Interviewer: The target, a glycosyl transferase from Staphylococcus microti or possibly one domain of it, reads: MDNIKVSVIIPVFNAEEYIVETLKSVENQTFKKDIEVILINDGSEDNSVQVINEFIANSTKEHIHYRVYDDGENKGQGARRNLGIDIATGESILFLDSDDFIEDQTLEIAYNRLSGTKENDFVVFEWAYYYPETGVTKYVNKERYNLKLALYRNTVEMLLACSTYFTVNKLYKRSFLQRHHIRYGEGYIYEDFEFYVACALKAYRVPVISNILF

The starting design, a 91-residue minibinder, reads: MSKEEIKEKKIDEFLKELKELFKEFPDNPEKMMALMEIIVLVFFSHPNGKSREEVKKEIREIIKKYGITDPEVVKALMELLDVLMEILELD

Here is the predicted structure of the unmutated complex.
């Protein structure tokens, strides 16, 4: 019986060139508990699905459980993230784009922080742009995240005032998202803005992790 | 109704109205940028103790900055933000 601690939701569109690096970043995690990786194809026209299936076939990680969904339609990233929320079985959810990667300790640090108390609804961690052609890493709003862990709802309000509107540098309790029916926008520019605002308004406690983990 | 139930209902009302604004103004990035900046302003202003009148004045400056002149759009934005300010006052 699988006891999934983290569901990693990855919408996929024309990602044949970079999906392997993304998946390797999940397989390289120091996190030792069961991970569910949900890959949702959004009507890719390239070899993304074939590349994914070949990666999975060669995987030796017994604690990582892959699920691939491919209905042949293109519905947009928000719709695919919403499907991922509906089918996820993990205690917590990470949204990961098919061209991003996470640092080796990301899931271990984020999950341990999230699980530190029942009252934590999601955790926020620092992230950076990586430019593969130059190898340069550029930080986003690092100076604005220097908050103490004892801050509660006022910390969430300050994060909204000081942070970008990304939904991917966070680990969410699945029960929080489901209890409050939090969904991405579908068919809009900035599909994640509704999700972000709903999380901020409905959360009780959101710790901030100052490490760059994304 | 408990205080938390009232707040949850007002949050659901706000999110519903926000969704309707997205549907009415889907391909205007200036309006989206204005809305995002206004929401950030309201969140930031609450902990700093600004009055509703001070916040509304700043919101109108943002609306002008982004060139939003349609009175129905301005009215919809201001009504949405009244609801948000009520939510934040329900601590």
């Amino acid at each position: 019986m699988d006891n999934i601690k983290v569901s990693v939701i990855i919408p996929v569109f024309n990602a044949e060139e970079y999906i392997v690096e993304t998946l390797k970043s999940v397989e390289n995690q120091t996190f030792k508990k069961d991970i569910e990786v949900i890959l949702i194809n959004d009507g890719s026209e390239d070899n993304s699905v074939q590349v994914i299936n070949e990666f999975i076939a060669n995987s030796t990680k017994e604690h990582i459980h892959y699920r691939v969904y491919d209905d042949g339609e293109n519905k947009g990233q928000g719709a695919r993230r919403n499907l991922g929320i509906d089918i996820a079985t993990g205690e917590s959810i990470l949204f990961l784009d098919s061209d991003d990667f996470i640092e080796d300790q990301t899931l271990e640090i984020a999950y341990n922080r999230l699980s530190g108390t029942k009252e934590n609804d999601f955790v926020v961690f620092e992230w950076a742009y990586y430019y593969p052609e130059t190898g340069v890493t550029k930080y986003v709003n690092k100076e604005r995240y220097n908050l103490k862990l004892a801050l509660y709802r006022n910390t969430v309000e300050m994060l909204l005032a000081c942070s970008t509107y990304f939904t991917v540098n966070k680990l969410y309790k699945r029960s929080f998202l489901q209890r409050h029916h939090i969904r991405y926008g579908e068919g809009y520019i900035y599909e994640d803005f509704e999700f972000y605002v709903a999380c901020a308004l409905k959360a009780y406690r959101v710790p901030v992790i100052s490490n760059i983990l994304f | 109704m408990s205080k938390e139930e009232i707040k949850e209902k007002k949050i659901d009302e706000f999110l519903k109205e926000l969704k309707e604004l997205f549907k009415e103004f889907p391909d205007n990035p200036e309006k989206m940028m204005a809305l995002m900046e206004i929401i950030v302003l309201v969140f930031f202003s609450h902990p700093n103790g600004k009055s509703r009148e001070e916040v509304k004045k700043e919101i109108r400056e943002i609306i002008k900055k982004y060139g939003i002149t349609d009175p129905e759009v301005v009215k919809a934005l201001m009504e949405l933000l009244d609801v948000l300010m009520e939510i934040l006052e329900l601590d």

Where do they meet?

Designer: The binder's first two helices cover a largely helical target surface around Phe193, Val197 and Leu201, bordered by Lys202 and a loop carrying Tyr188 and Tyr190. All structures and outcomes here are computed predictions, untested by experiment. Mutations are always in the binder; the partners I name are the target's.

Interviewer: Is it worth trying asparagine in place of Lys19 and valine in place of Phe22 in helix 1, with glutamate in place of Phe43 in helix 2?

Designer: Probably not; binding is predicted to fall. Asn19 gains hydrogen bonds, but Phe43's packing against Glu157, Leu160 and Leu201 gives way to a charge beside greasy Val156 and Leu159, a plausible cost.

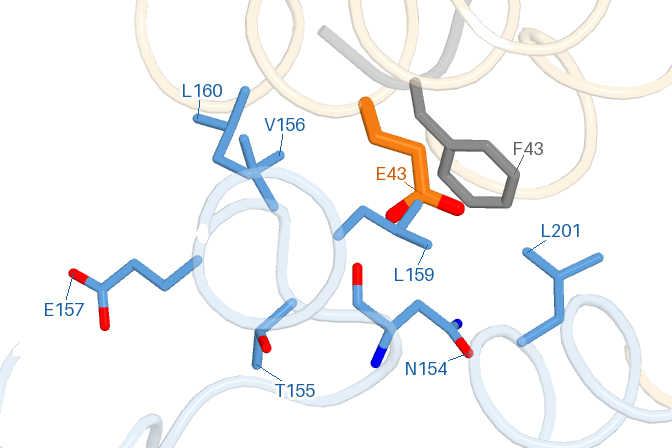
Glutamate in place of Phe43 near Val156, Leu159 and Leu201, with the old side chain gray, the new orange and target residues blue. Here and below, any dashes link polar atoms that lie close in one sampled model; only those that persist from model to model count as bonds in the text.

Interviewer: Would phenylalanine in place of Val40, glutamine in place of Phe44 and valine in place of Pro47, all in helix 2, raise or lower predicted binding?

Designer: Raise it, most likely. Position 40 trades Ala161 and Tyr165 for Ser163, position 44 leaves Ala161, and binder Lys19 gains a salt bridge to Glu194. Removing proline may steady the helix, though no mutation is isolated. All three join the running best.

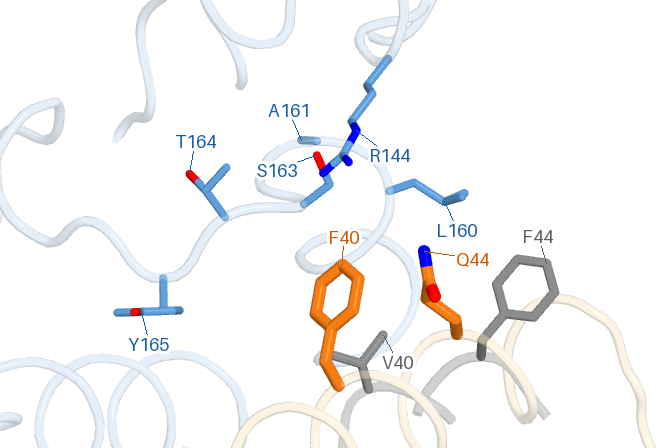
Phenylalanine in place of Val40 and glutamine in place of Phe44, near Ala161, Ser163 and Tyr165.

Interviewer: Will arginine in place of Leu84, in helix 4, strengthen engagement?

Designer: No, weaker binding is predicted. Packing on Leu201 is exchanged for a salt bridge to Glu157, which may not repay putting a charge at a greasy position.

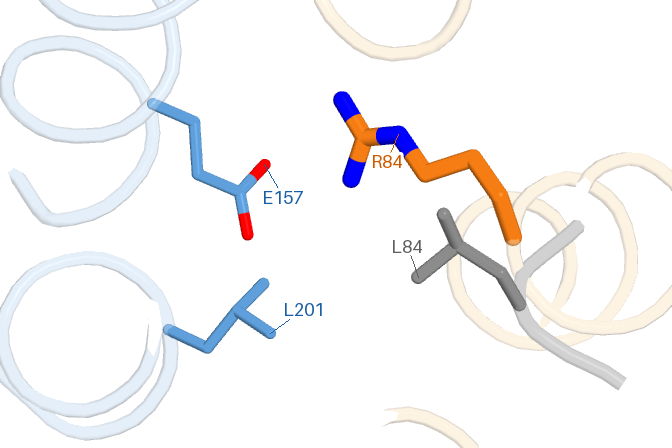
Arginine in place of Leu84, near Glu157 and Leu201.

Interviewer: What about lysine in place of Glu8 and phenylalanine in place of Leu18 in helix 1, with leucine in place of Met32 in helix 2?

Designer: Predicted binding falls sharply. Phe18 reaches Phe193, but Leu32 loses Tyr188, and the charge reversal at position 8 breaks a salt bridge to Lys202, perhaps adding repulsion.

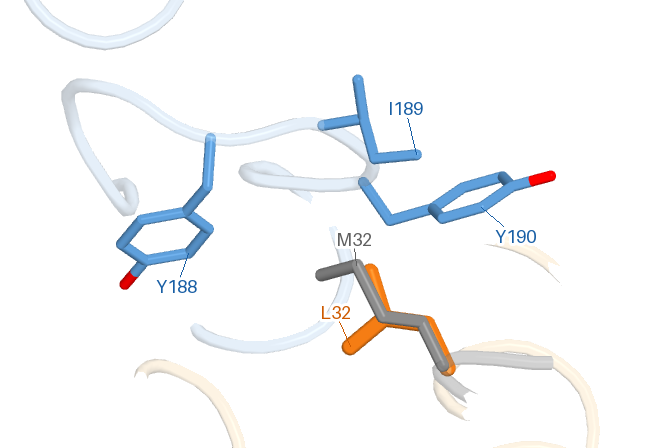
Leucine in place of Met32, near Tyr188, Ile189 and Tyr190.

Interviewer: Which way does binding go with lysine in place of Asp12 in helix 1, glutamate in place of Phe40 and alanine in place of Leu84?

Designer: Far lower, the prediction says, with no reliable placement of the binder. The original residues pair with Lys202 and rest against Ser163 and Leu201, so both charge matching and packing may suffer.

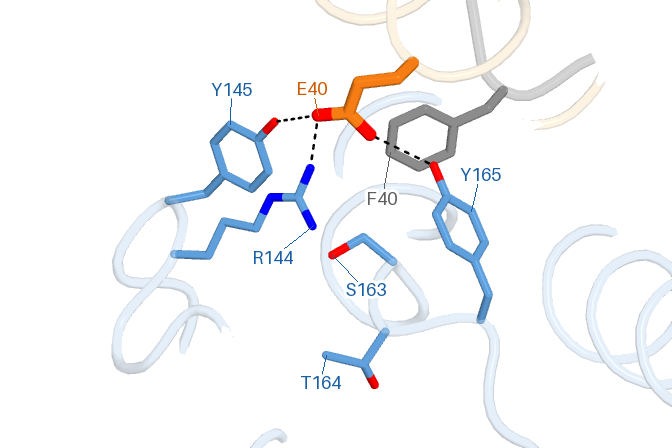
Glutamate in place of Phe40, near Ser163 and Tyr165.

Interviewer: Will valine in place of Leu15, aspartate in place of Val47 and valine in place of Ile87 tighten the hold?

Designer: No, it is expected to be much weaker, and the binder's position becomes uncertain. Leu15, in helix 1, normally meets Ala198, which valine may not reach. Val47 and helix 4's Ile87 only graze Leu160 and Leu201, so their contacts explain little.

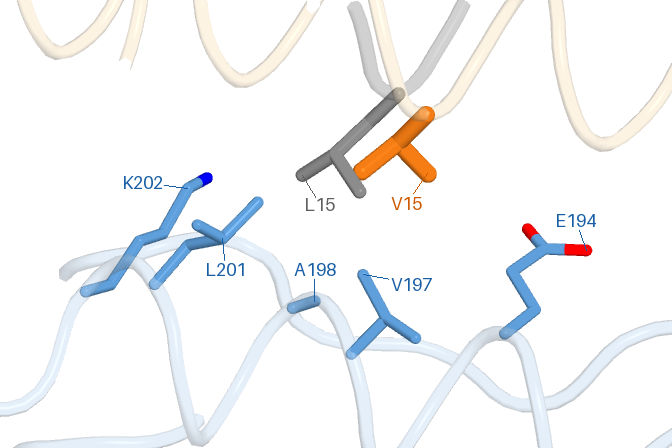
Valine in place of Leu15, near Val197 and Ala198.

Interviewer: Is a step with leucine in place of Met36 in helix 2, lysine in place of Phe40 and valine in place of Leu84 worthwhile?

Designer: Probably not; a large loss is predicted, again without a dependable arrangement. Flexible Met36 fits among Tyr165, Tyr190 and Phe193, where branched leucine might struggle. The other mutations alter side chains resting on Ser163 and Leu201.

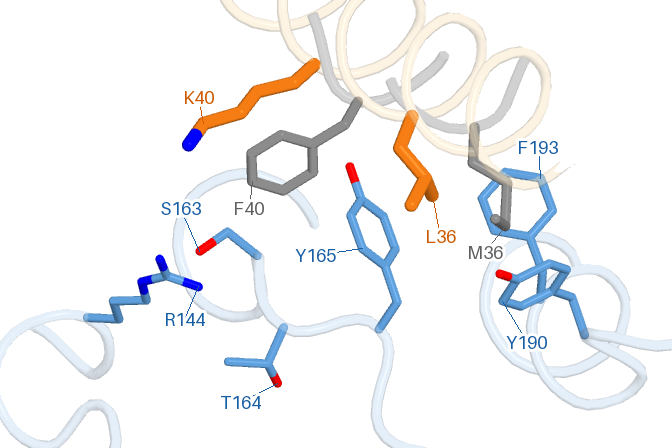
Leucine in place of Met36 and lysine in place of Phe40, near Tyr165, Tyr190 and Phe193.

Interviewer: Against the running best, how do arginine in place of Phe22 and, in helix 2, glutamate in place of Pro29 and phenylalanine in place of His46 compare?

Designer: They most likely raise binding. Arg22 keeps the packing on Tyr188 and Phe193, hydrogen-bonds to the backbone of Ile189 and Tyr190, and takes over Lys19's salt bridge to Glu194. Glu29 hydrogen-bonds to Tyr190, which proline only brushes, and binder Pro26 settles against the same loop. Position 46 has no lasting partner either way. All three carry forward.

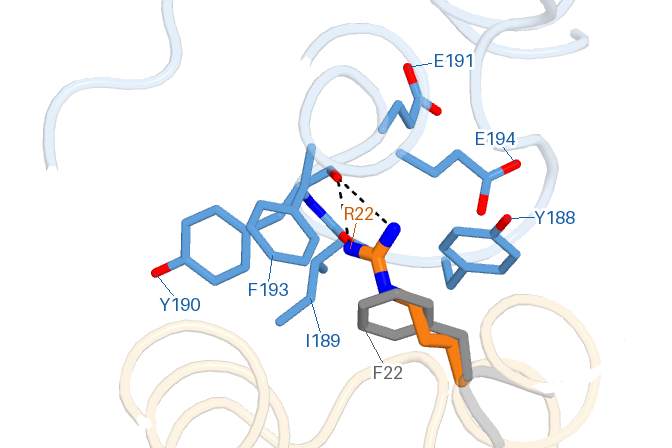
Arginine in place of Phe22, near Tyr188, Phe193 and Glu194.

Interviewer: Will glutamine in place of Met32 strengthen engagement?

Designer: Yes, according to the prediction, and it stays. It keeps Ile189 and Tyr190 but loses Tyr188, so the contacts don't explain the gain.

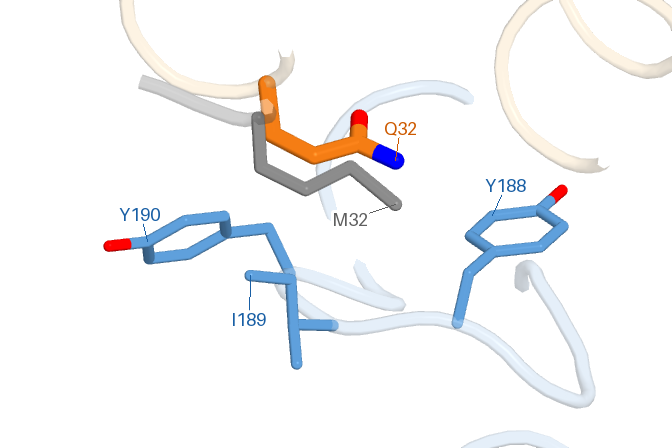
Glutamine in place of Met32, near Tyr188, Ile189 and Tyr190.

Interviewer: Is it worth having phenylalanine in place of Arg22, methionine in place of Phe40 and asparagine in place of Asp91, at the chain's end?

Designer: Probably not; predicted binding drops. Phe40 now lies against Tyr165, Phe193 and Tyr196, and methionine keeps those partners. The likelier costs are Arg22's polar bonds and Asp91's salt bridge to Arg153, although Gln32 picks up the loop's backbone.

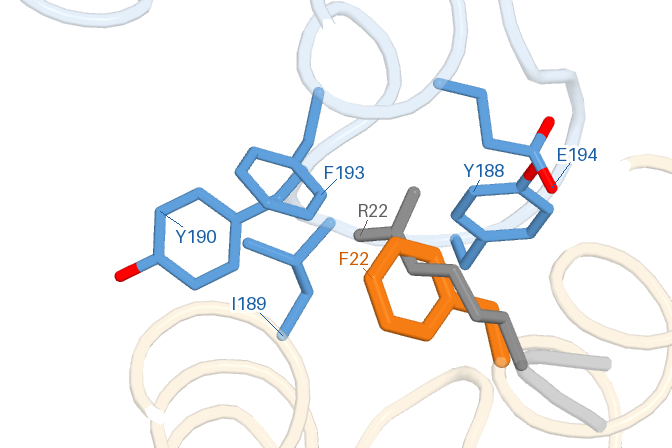
Phenylalanine in place of Arg22, near Tyr188, Phe193 and Glu194.

Interviewer: Would alanine in place of Glu8, arginine in place of Ile39 in helix 2 and serine in place of Phe40 raise or lower binding?

Designer: Lower it greatly, by prediction. Arg39 and Ser40 hydrogen-bond to the backbone around Cys162, but that seems poor compensation for losing Phe40's aromatic packing and Glu8's bonds to His180 and Lys202.

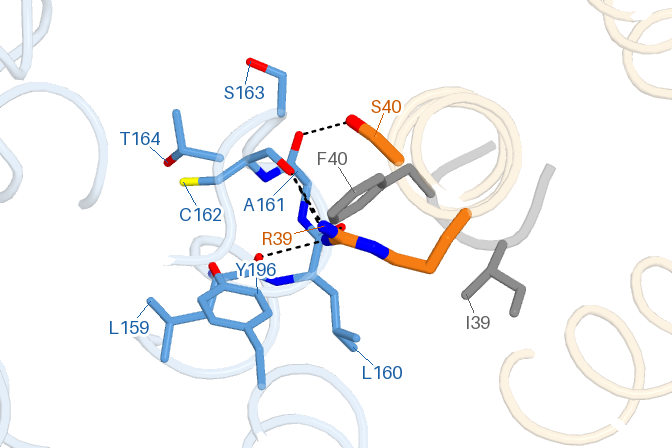
Arginine in place of Ile39 and serine in place of Phe40, near Leu160, Cys162 and Tyr196.

Interviewer: Will isoleucine in place of Arg22, methionine in place of loop residue Asn28 and tyrosine in place of Asp91 give a firmer grip?

Designer: No, a far weaker one is expected. Ile22, lacking a polar tip, retains only Tyr188, and Met28 loses a faint touch on Ile189. Tyr91 reaches Val156 and Leu201 but gives up Arg153.

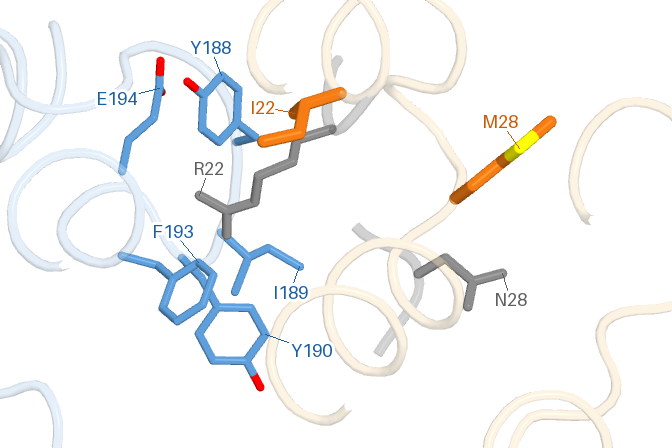
Isoleucine in place of Arg22 and methionine in place of Asn28, near Tyr188 and Ile189.

Interviewer: How about arginine in place of Glu4 in helix 1, leucine in place of Arg22 and glycine in place of Ile39?

Designer: A steep fall in binding is predicted. Leu22 also keeps only Tyr188, while glycine abandons Phe193 and may loosen the helix. Position 4 loses just a glancing contact with Tyr152.

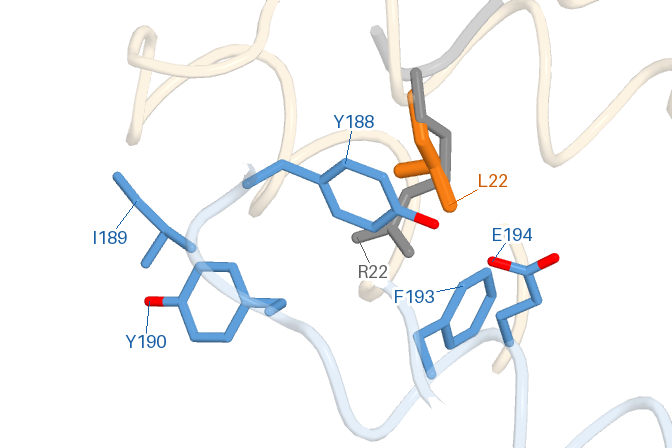
Leucine in place of Arg22, near Tyr188, Phe193 and Glu194.

Interviewer: Would aspartate in place of Glu29, leucine in place of Met33 in helix 2 and methionine in place of Leu84 raise or lower binding?

Designer: Neither; predicted binding is about the same, and the running best stands. Asp29 keeps the hydrogen bond to Tyr190, and Leu33 the packing. Met84 leaves Leu201, suggesting that contact is dispensable and arginine's earlier cost lay elsewhere, perhaps in its charge.

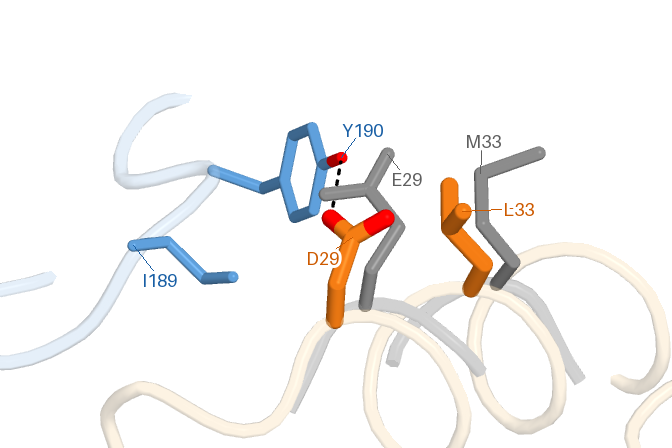
Aspartate in place of Glu29 and leucine in place of Met33, near Ile189 and Tyr190.

Interviewer: Will isoleucine in place of Phe14 in helix 1, tryptophan in place of Met36 and isoleucine in place of Phe43 strengthen engagement?

Designer: No, it is modelled as much weaker. Trp36 adds Tyr165, but both phenylalanines cover Leu201 and neither isoleucine does. Ile43 also trades Val156 and Val197 for Leu159 and Leu160, so lost ring packing may be responsible.

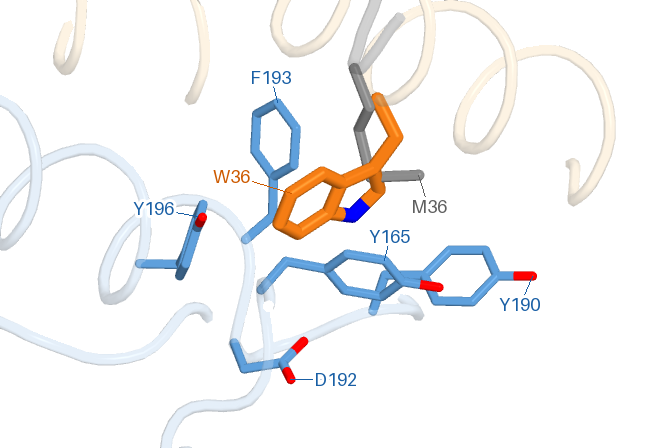
Tryptophan in place of Met36, near Tyr165, Tyr190 and Phe193.

Interviewer: Is there value in glutamine in place of Asp12, arginine in place of Glu29 and tyrosine in place of Phe43?

Designer: Probably not; binding is predicted to fall a long way. Gln12 loses the salt bridge to Lys202, and Arg29 the hydrogen bond to Tyr190. Tyr43 shifts from Val156 and Val197 toward Leu160, perhaps because its hydroxyl suits that greasy patch poorly.

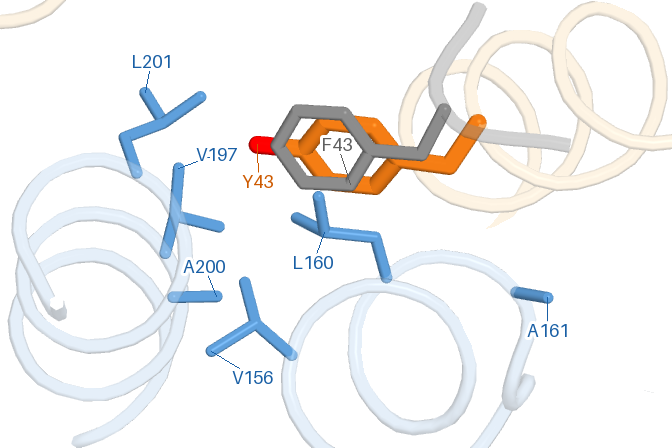
Tyrosine in place of Phe43, near Val156, Val197 and Leu201.

Interviewer: Which design comes out best?

Designer: The one with Arg22, Glu29, Gln32, Phe40, Gln44, Phe46 and Val47, predicted to bind far better than the start, with a confidently modelled interface: MSKEEIKEKKIDEFLKELKELRKEFPDNEEKQMALMEIIFLVFQSFVNGKSREEVKKEIREIIKKYGITDPEVVKALMELLDVLMEILELD

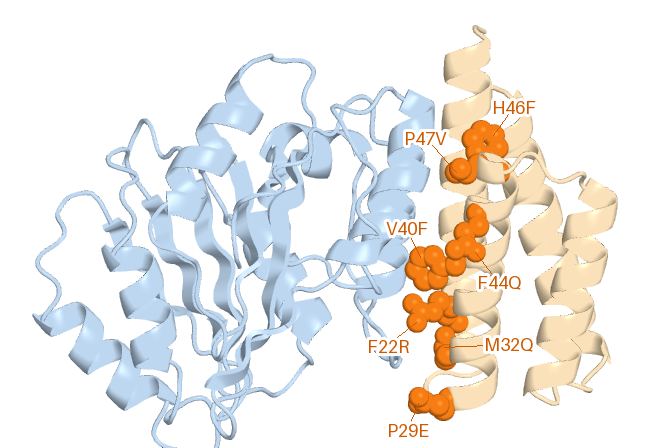
The final complex, with the target pale blue, the binder pale orange and side chains that differ from the start as orange spheres.

Interviewer: What does this target want from a binder?

Designer: The predictions favor a hydrophobic center: Phe14 and Phe43 over Leu201, Leu15 on Ala198, and Met36, Ile39 and Phe40 around Phe193. At the target's tyrosine loop they favor polar side chains: Arg22 reaching the backbone and Glu194, an acid at 29, and Gln32. Acids at binder positions 8 and 12 suit Lys202, and one at 91 suits Arg153. They argue against charging or shrinking the central side chains, making position 22 purely hydrophobic, or removing those acids, though most of this evidence comes from combined mutations.